# Designing a nanobody against a LuxR-related transcriptional regulator

The target was a LuxR C-terminal-related transcriptional regulator from Desulfovibrionaceae, possibly just one domain of the protein.

Target sequence: MRVIASELATNISELTLTSRGKEVFELALEGKTISEISKLLCISFSGVLRHREKMLEENACHSMNELIAKYYGLFSSSSETTHCTGN

The site was mostly helical. It included the hydrophobic side chains of Ile34, Phe45 and Leu49, polar ones such as Ser35, Ser46 and Arg52, a loop from Gly31 to Thr33, and a stretch from Ser63 to Tyr72.

The binder was a 121-residue nanobody, numbered here sequentially rather than by an antibody scheme.

Starting sequence: QVQLVESGGGLVQAGGSLRLSCAASGRTDSINLMGWFRQAPGKEREFVAVVDWRDGSTDYAHSVKGRFTISRDNAKNTVYLQMNSLKPEDTAVYYCAVEQEDDSGNGELYWGQGTQVTVSS

Predicted structure:
């Protein structure tokens, strides 16, 4: 991925997420499991599950894969790259 | 893709017990978490219980804690819900859920078709 950290944070704000939901989503993008997210954020399994369900509902998605694709689609719609690699 | 088959639902009098089972089949090599949700008529689906597939740690909804016990059998890829001291308020369709990686490597929740539990007074 060629997206800078600050641009990544800005693109996450284009999704409908609560503050805590954003933290859950960011860890999900890193490949963390529900159990790992629970430990890292110090919230219960049920809390993580509720955030996942809510972010899917709020963004009209049926799966985390769909939400992640919607997120990366935001990069595609802003498809101007700041660097050309030649290879 | 994982397939989930629930069993053990039925009709029981208040104060009674039921044991639900949910067997995972097909793709089962990346199960992280299994558990149960329920949905009563006219209500939102709600969390009931979950167990971590690796270390066995659990979480329960407050309304069922002390009455329901979740357990796992990793060899059979099966999760159980022992439901004791059942109340009419426990009447719902109970759904098994599993977290595992999809084809893209993302953790996804997959759902069973549900099993009806009816507790009569």

All structures and binding effects below were computed, not measured. Each variant was built on the best design so far, called the working design, and compared with it.

1. The first swap, Gly107Ser in CDR3, made predicted binding stronger. The glycine had hydrogen-bonded to the target's Arg52 through its backbone. Serine kept that bond and added one from its side chain to the same arginine, which probably explains the gain. This variant became the working design.

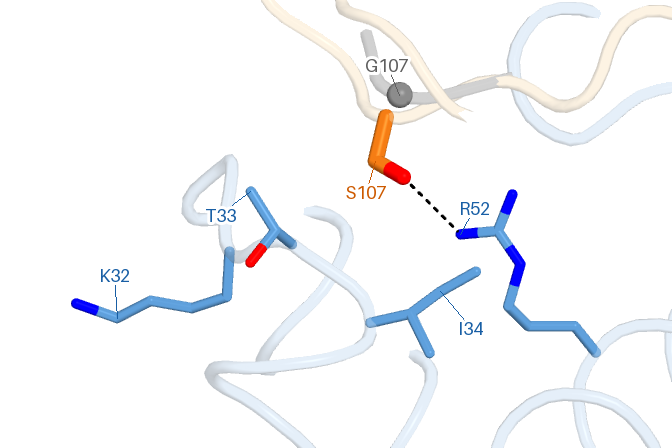
Gly107Ser near target Arg52 and Lys32 to Ile34, with the old residue in gray, the new in orange and the target in blue. Each close-up shows one of several predicted models, with close polar atoms joined by dashes; only those that persist from model to model count as bonds in the text.

2. With Val50Trp and Ser57Tyr together in CDR2, predicted binding was far weaker. Val50 had packed against the target's Phe45, while Ser57 only grazed it. The variant could not be placed on the target with confidence. Adding bulky rings there may have crowded the phenylalanine, though neither swap could be blamed individually.

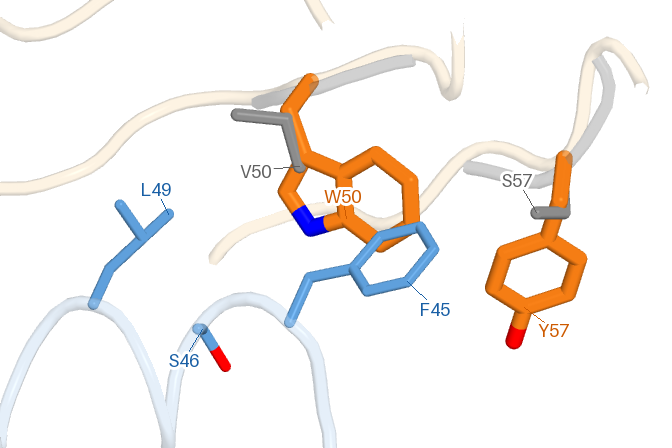
Val50Trp and Ser57Tyr overlaid on the earlier pose, beside target Phe45, Ser46 and Leu49.

3. Pairing Asn32Tyr in CDR1 with Asn106Tyr in CDR3 strengthened predicted binding. Position 32 rested against the target's Thr33 before and after. At 106, asparagine had packed against target Ile68, whereas tyrosine also reached Arg2 and Leu29 and hydrogen-bonded to the backbone of Met1. A broad ring plausibly suits that partly hydrophobic surface, but the swaps were not tested apart. Both entered the working design.

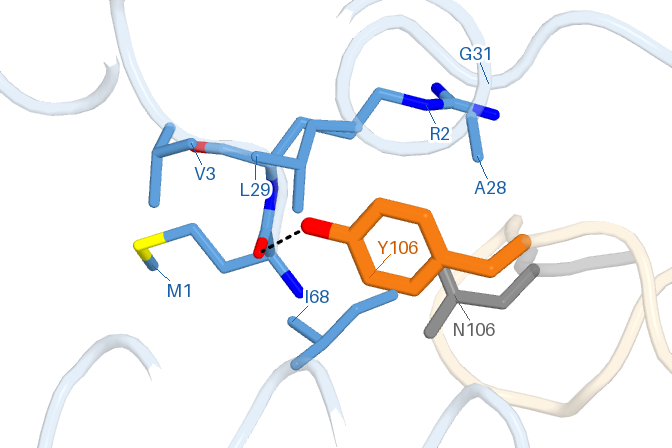
Asn106Tyr with target Met1, Arg2, Val3, Ala28, Leu29, Gly31 and Ile68.

4. Asp52Gly, in CDR2, left predicted binding much weaker. The aspartate had hydrogen-bonded to the target's Ser35 and leaned on Phe45. Glycine, with no side chain, lost the bond and hardly reached the ring, so the cost probably came from giving up both roles. The binder's Leu109 also came away from target Leu49.

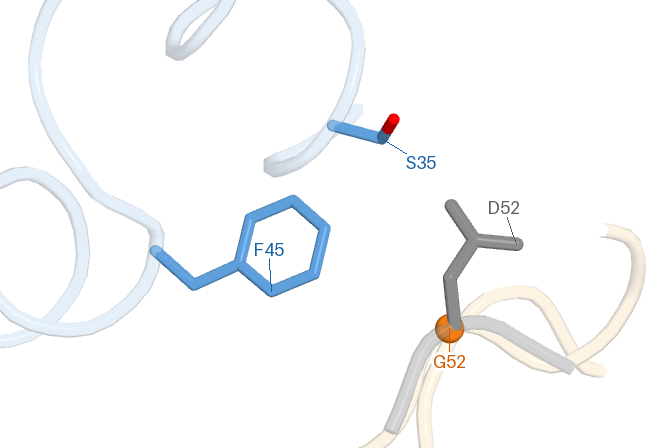
Asp52Gly beside target Ser35 and Phe45.

5. Predicted binding fell sharply with the CDR3 swaps Glu99Asn and Leu109Ile. Glu99 had lain against the target's Thr33 and Ile34 and hydrogen-bonded to the Ile34 backbone, while Leu109 had packed against Leu49. No reliable model of the complex emerged. Asparagine may be too short to reach that backbone, although the differently branched isoleucine could have contributed.

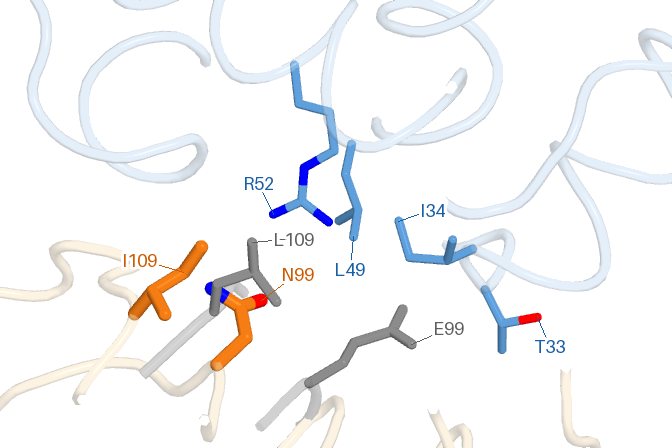
Glu99Asn and Leu109Ile with target Thr33, Ile34, Leu49 and Arg52.

6. Ser57Ile, in CDR2, left predicted binding about the same. Isoleucine packed against the target's Phe45, which serine had only brushed. The extra contact brought no clear benefit, perhaps because other binder residues already covered the ring. The working design kept its serine.

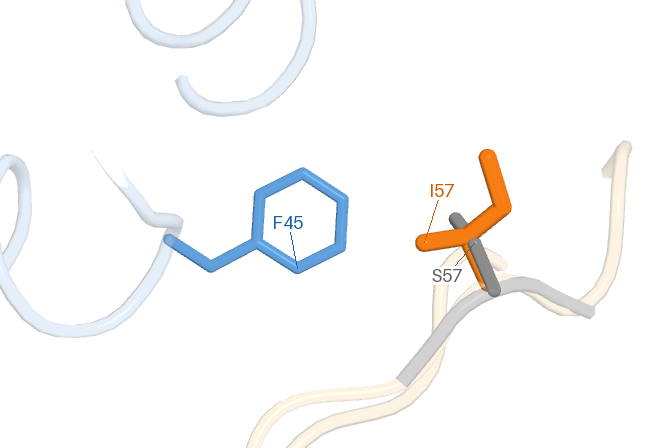
Ser57Ile next to target Phe45.

7. Glu99Ala on its own made predicted binding far weaker. A methyl group cannot reproduce glutamate's hydrogen bond to the target's Ile34 backbone, and it offers little surface to Thr33 and Ile34. The binder's placement became uncertain after this single swap, which suggests that Glu99 was an anchor.

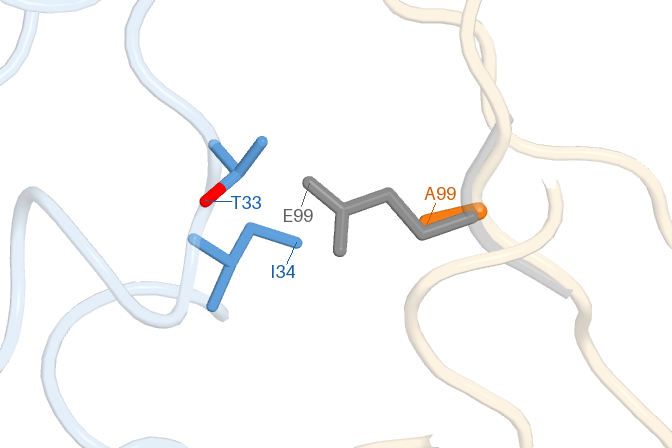
Glu99Ala overlaid on the earlier pose, near target Thr33 and Ile34.

8. For Val50Tyr, predicted binding was much weaker. Tyrosine still packed against the target's Phe45, but the binder shifted. Its Leu33 left target Ile34, and its Phe47 left Ser46. New contacts did not compensate, even salt bridges from binder Arg54 to target Glu36 and from binder Glu108 to target Arg52. The ring was probably too large for the space valine had filled.

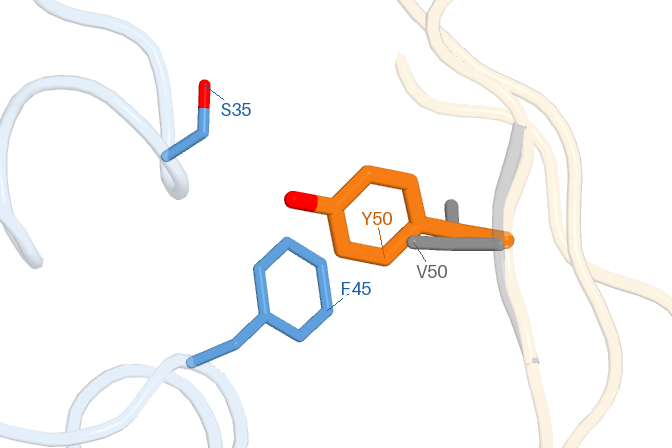
Val50Tyr near target Ser35 and Phe45, with the old binder overlaid on the new pose.

9. Combining Ser107Ala and Leu109Arg in CDR3 greatly weakened predicted binding. Alanine lacks the hydroxyl that had bonded to the target's Arg52. Arginine brought a positive charge near that same residue, in place of a leucine that had touched target Leu49. Either swap could have hurt, and the modelled complex was too uncertain to show new contacts.

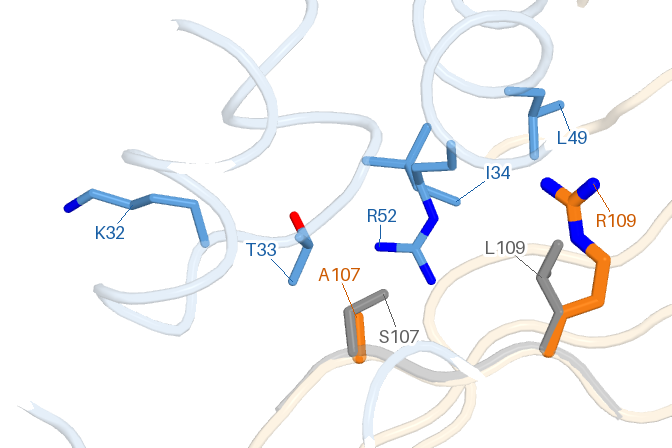
Ser107Ala and Leu109Arg overlaid on the earlier pose, with target Lys32, Thr33, Ile34, Leu49 and Arg52.

10. Leu33Lys, in CDR1, gave far weaker predicted binding. Leucine had nestled against the target's Ile34 and Phe45, and with lysine there was no trustworthy pose. Burying a charge against hydrophobic side chains means stripping away its water, a likely reason for the loss.

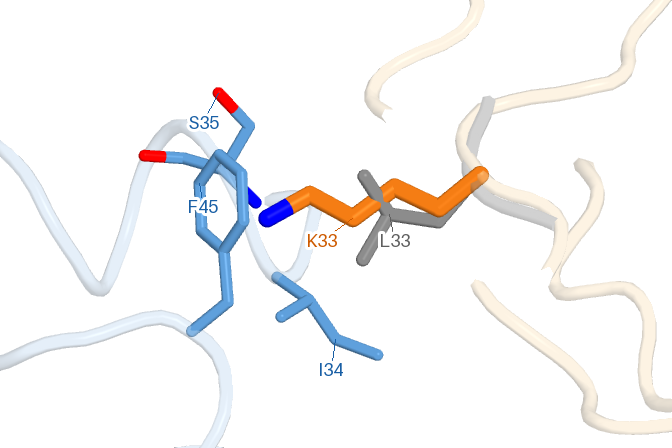
Leu33Lys overlaid on the earlier pose, beside target Ile34, Ser35 and Phe45.

11. When Glu99Leu was combined with Gly105Asn in CDR3, predicted binding dropped steeply. Leucine has bulk, but its side chain cannot make glutamate's hydrogen bond to the target's Ile34 backbone. Gly105 had bonded to target Arg2 through its own backbone, and replacing it may have strained the loop. The variant found no convincing placement, and the two effects could not be separated.

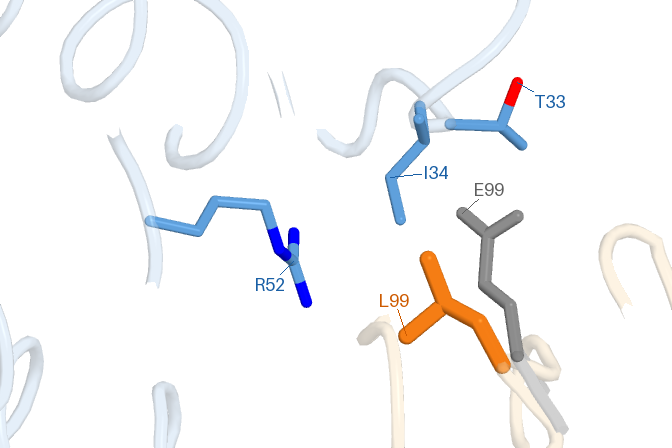
Glu99Leu overlaid on the earlier pose, with target Thr33, Ile34 and Arg52.

12. Glu101Lys, in CDR3, produced stronger predicted binding. The glutamate had made no lasting contact with the target, whereas lysine hydrogen-bonded to the backbone of target Gly31. Its amino group can donate to a backbone carbonyl, which a carboxylate cannot, and this apparently outweighed the loss of binder Leu109's contact with target Leu49. The swap joined the working design.

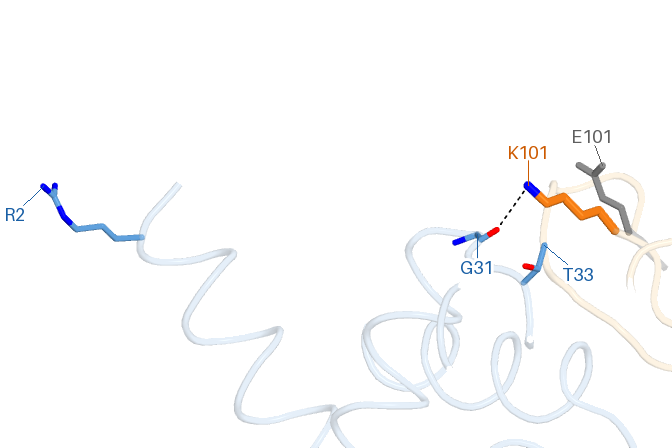
Glu101Lys near target Arg2, Gly31 and Thr33.

13. After Asp59Arg in CDR2, predicted binding was far weaker. The aspartate had hydrogen-bonded to the backbone of the target's Phe45 and Ser46 and to the Ser46 side chain, while packing against Phe45. Arginine kept only the packing, and binder Ser107 lost its side-chain bond to target Arg52. Backbone NH groups at the start of a helix welcome a short, negative acceptor, so a long, positive donor was probably a poor match.

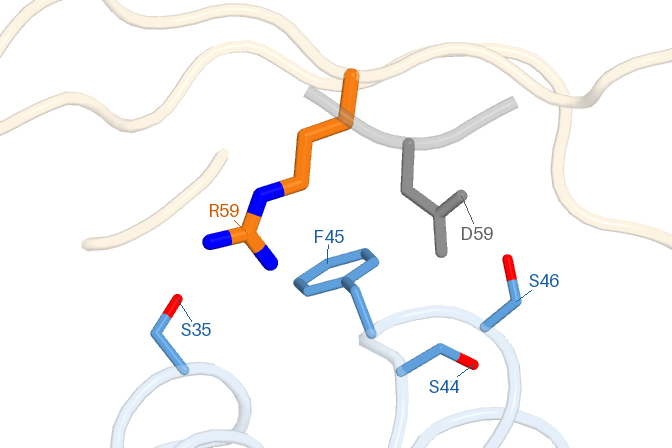
Asp59Arg with target Ser35, Ser44, Phe45 and Ser46.

14. The CDR2 pair Val50Asn and Ser57Met weakened predicted binding greatly. Asparagine scarcely met the target's Phe45, against which valine had packed, and methionine lost even serine's light touch there. The binder's Leu33 and Phe47 also parted from target Ile34 and Leu49, respectively, and a new salt bridge from Glu108 to target Arg52 did not make up for it. A polar residue at 50 is a plausible culprit, though it was not tested alone.

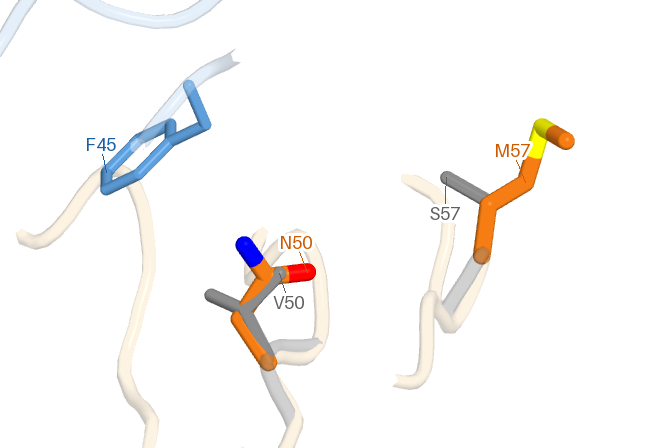
Val50Asn and Ser57Met near target Phe45, with the old binder overlaid on the new pose.

15. Glu99Trp made predicted binding much weaker. Glutamate's contacts with the target's Thr33 and Ile34 gave way to a complex that could not be modelled reliably. Small, polar, aliphatic and aromatic replacements had now all fared badly, alone or in pairs. That points to a need for glutamate's particular reach and its ability to accept a hydrogen bond.

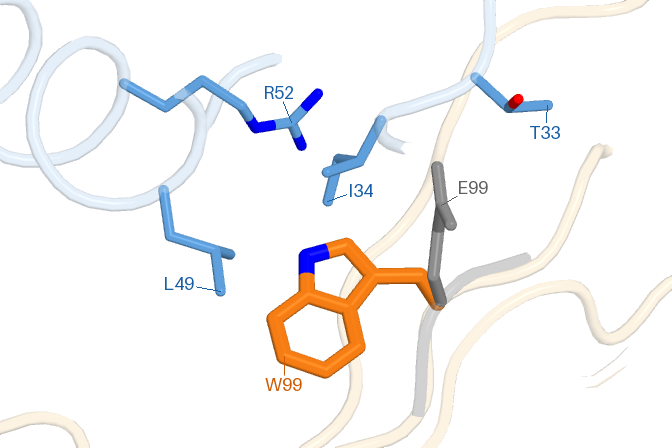
Glu99Trp overlaid on the earlier pose, with target Thr33, Ile34, Leu49 and Arg52.

16. With Asp52Phe, predicted binding was weaker. Phenylalanine packed against the target's Ser35 and Phe45 but could not keep aspartate's hydrogen bond to Ser35. Nearby, binder Asp59 lost its hold on Phe45, and Leu33 left target Ile34. As with glycine, the missing bond probably mattered, and added bulk did not replace it.

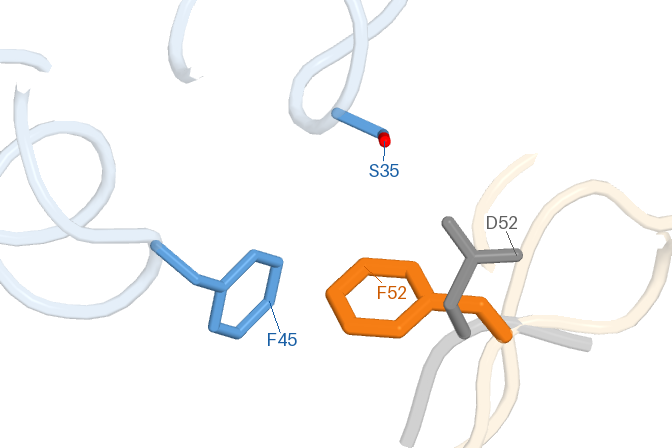
Asp52Phe beside target Ser35 and Phe45.

The best design was variant 12, carrying Asn32Tyr, Glu101Lys, Asn106Tyr and Gly107Ser. Its predicted binding was far stronger than the starting nanobody's, and its interface was modelled with confidence. In that model, Tyr106 packed against the target's Leu29 and Ile68, with its hydrogen bond now going to Tyr72.

Final sequence: QVQLVESGGGLVQAGGSLRLSCAASGRTDSIYLMGWFRQAPGKEREFVAVVDWRDGSTDYAHSVKGRFTISRDNAKNTVYLQMNSLKPEDTAVYYCAVEQKDDSGYSELYWGQGTQVTVSS

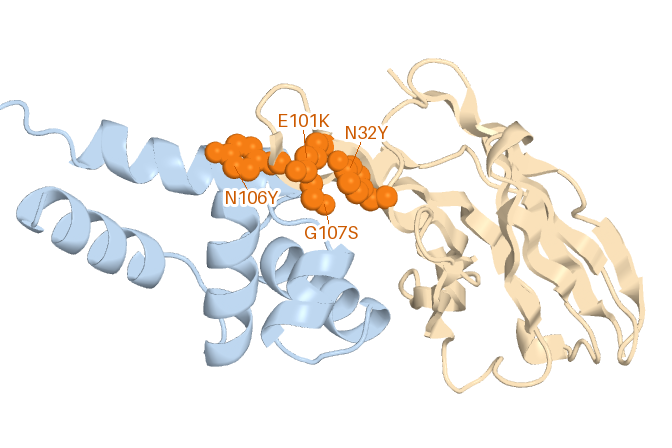
The whole final complex, with the target in pale blue, the binder in pale orange and the side chains that differ from the start as orange spheres.

For this target, the predictions favor a snug hydrophobic core held in place by specific hydrogen bonds. The binder's Leu33 should cover target Ile34 and Phe45, with a compact, nonpolar Val50 also against Phe45. Around them, the models favor acidic side chains of the right length: Asp52 for target Ser35, Asp59 for Phe45 and Ser46, and Glu99 for the Ile34 backbone. Binder Phe37 and Phe47 against target Leu49, and Glu108 against the Met64 and Asn65 backbone, also formed part of the interface but were never varied.

The predicted gains lay at the edges, mainly in CDR3. They favor a small hydroxyl at 107 for target Arg52, a long donor at 101 for the Gly31 backbone, and probably an aromatic ring at 106 for Leu29 and Ile68, though that swap was only tested alongside Tyr32. The predictions argue against a charge at 33, large rings at 50 and replacing Asp52, Asp59 or Glu99, even when doing so creates new contacts elsewhere.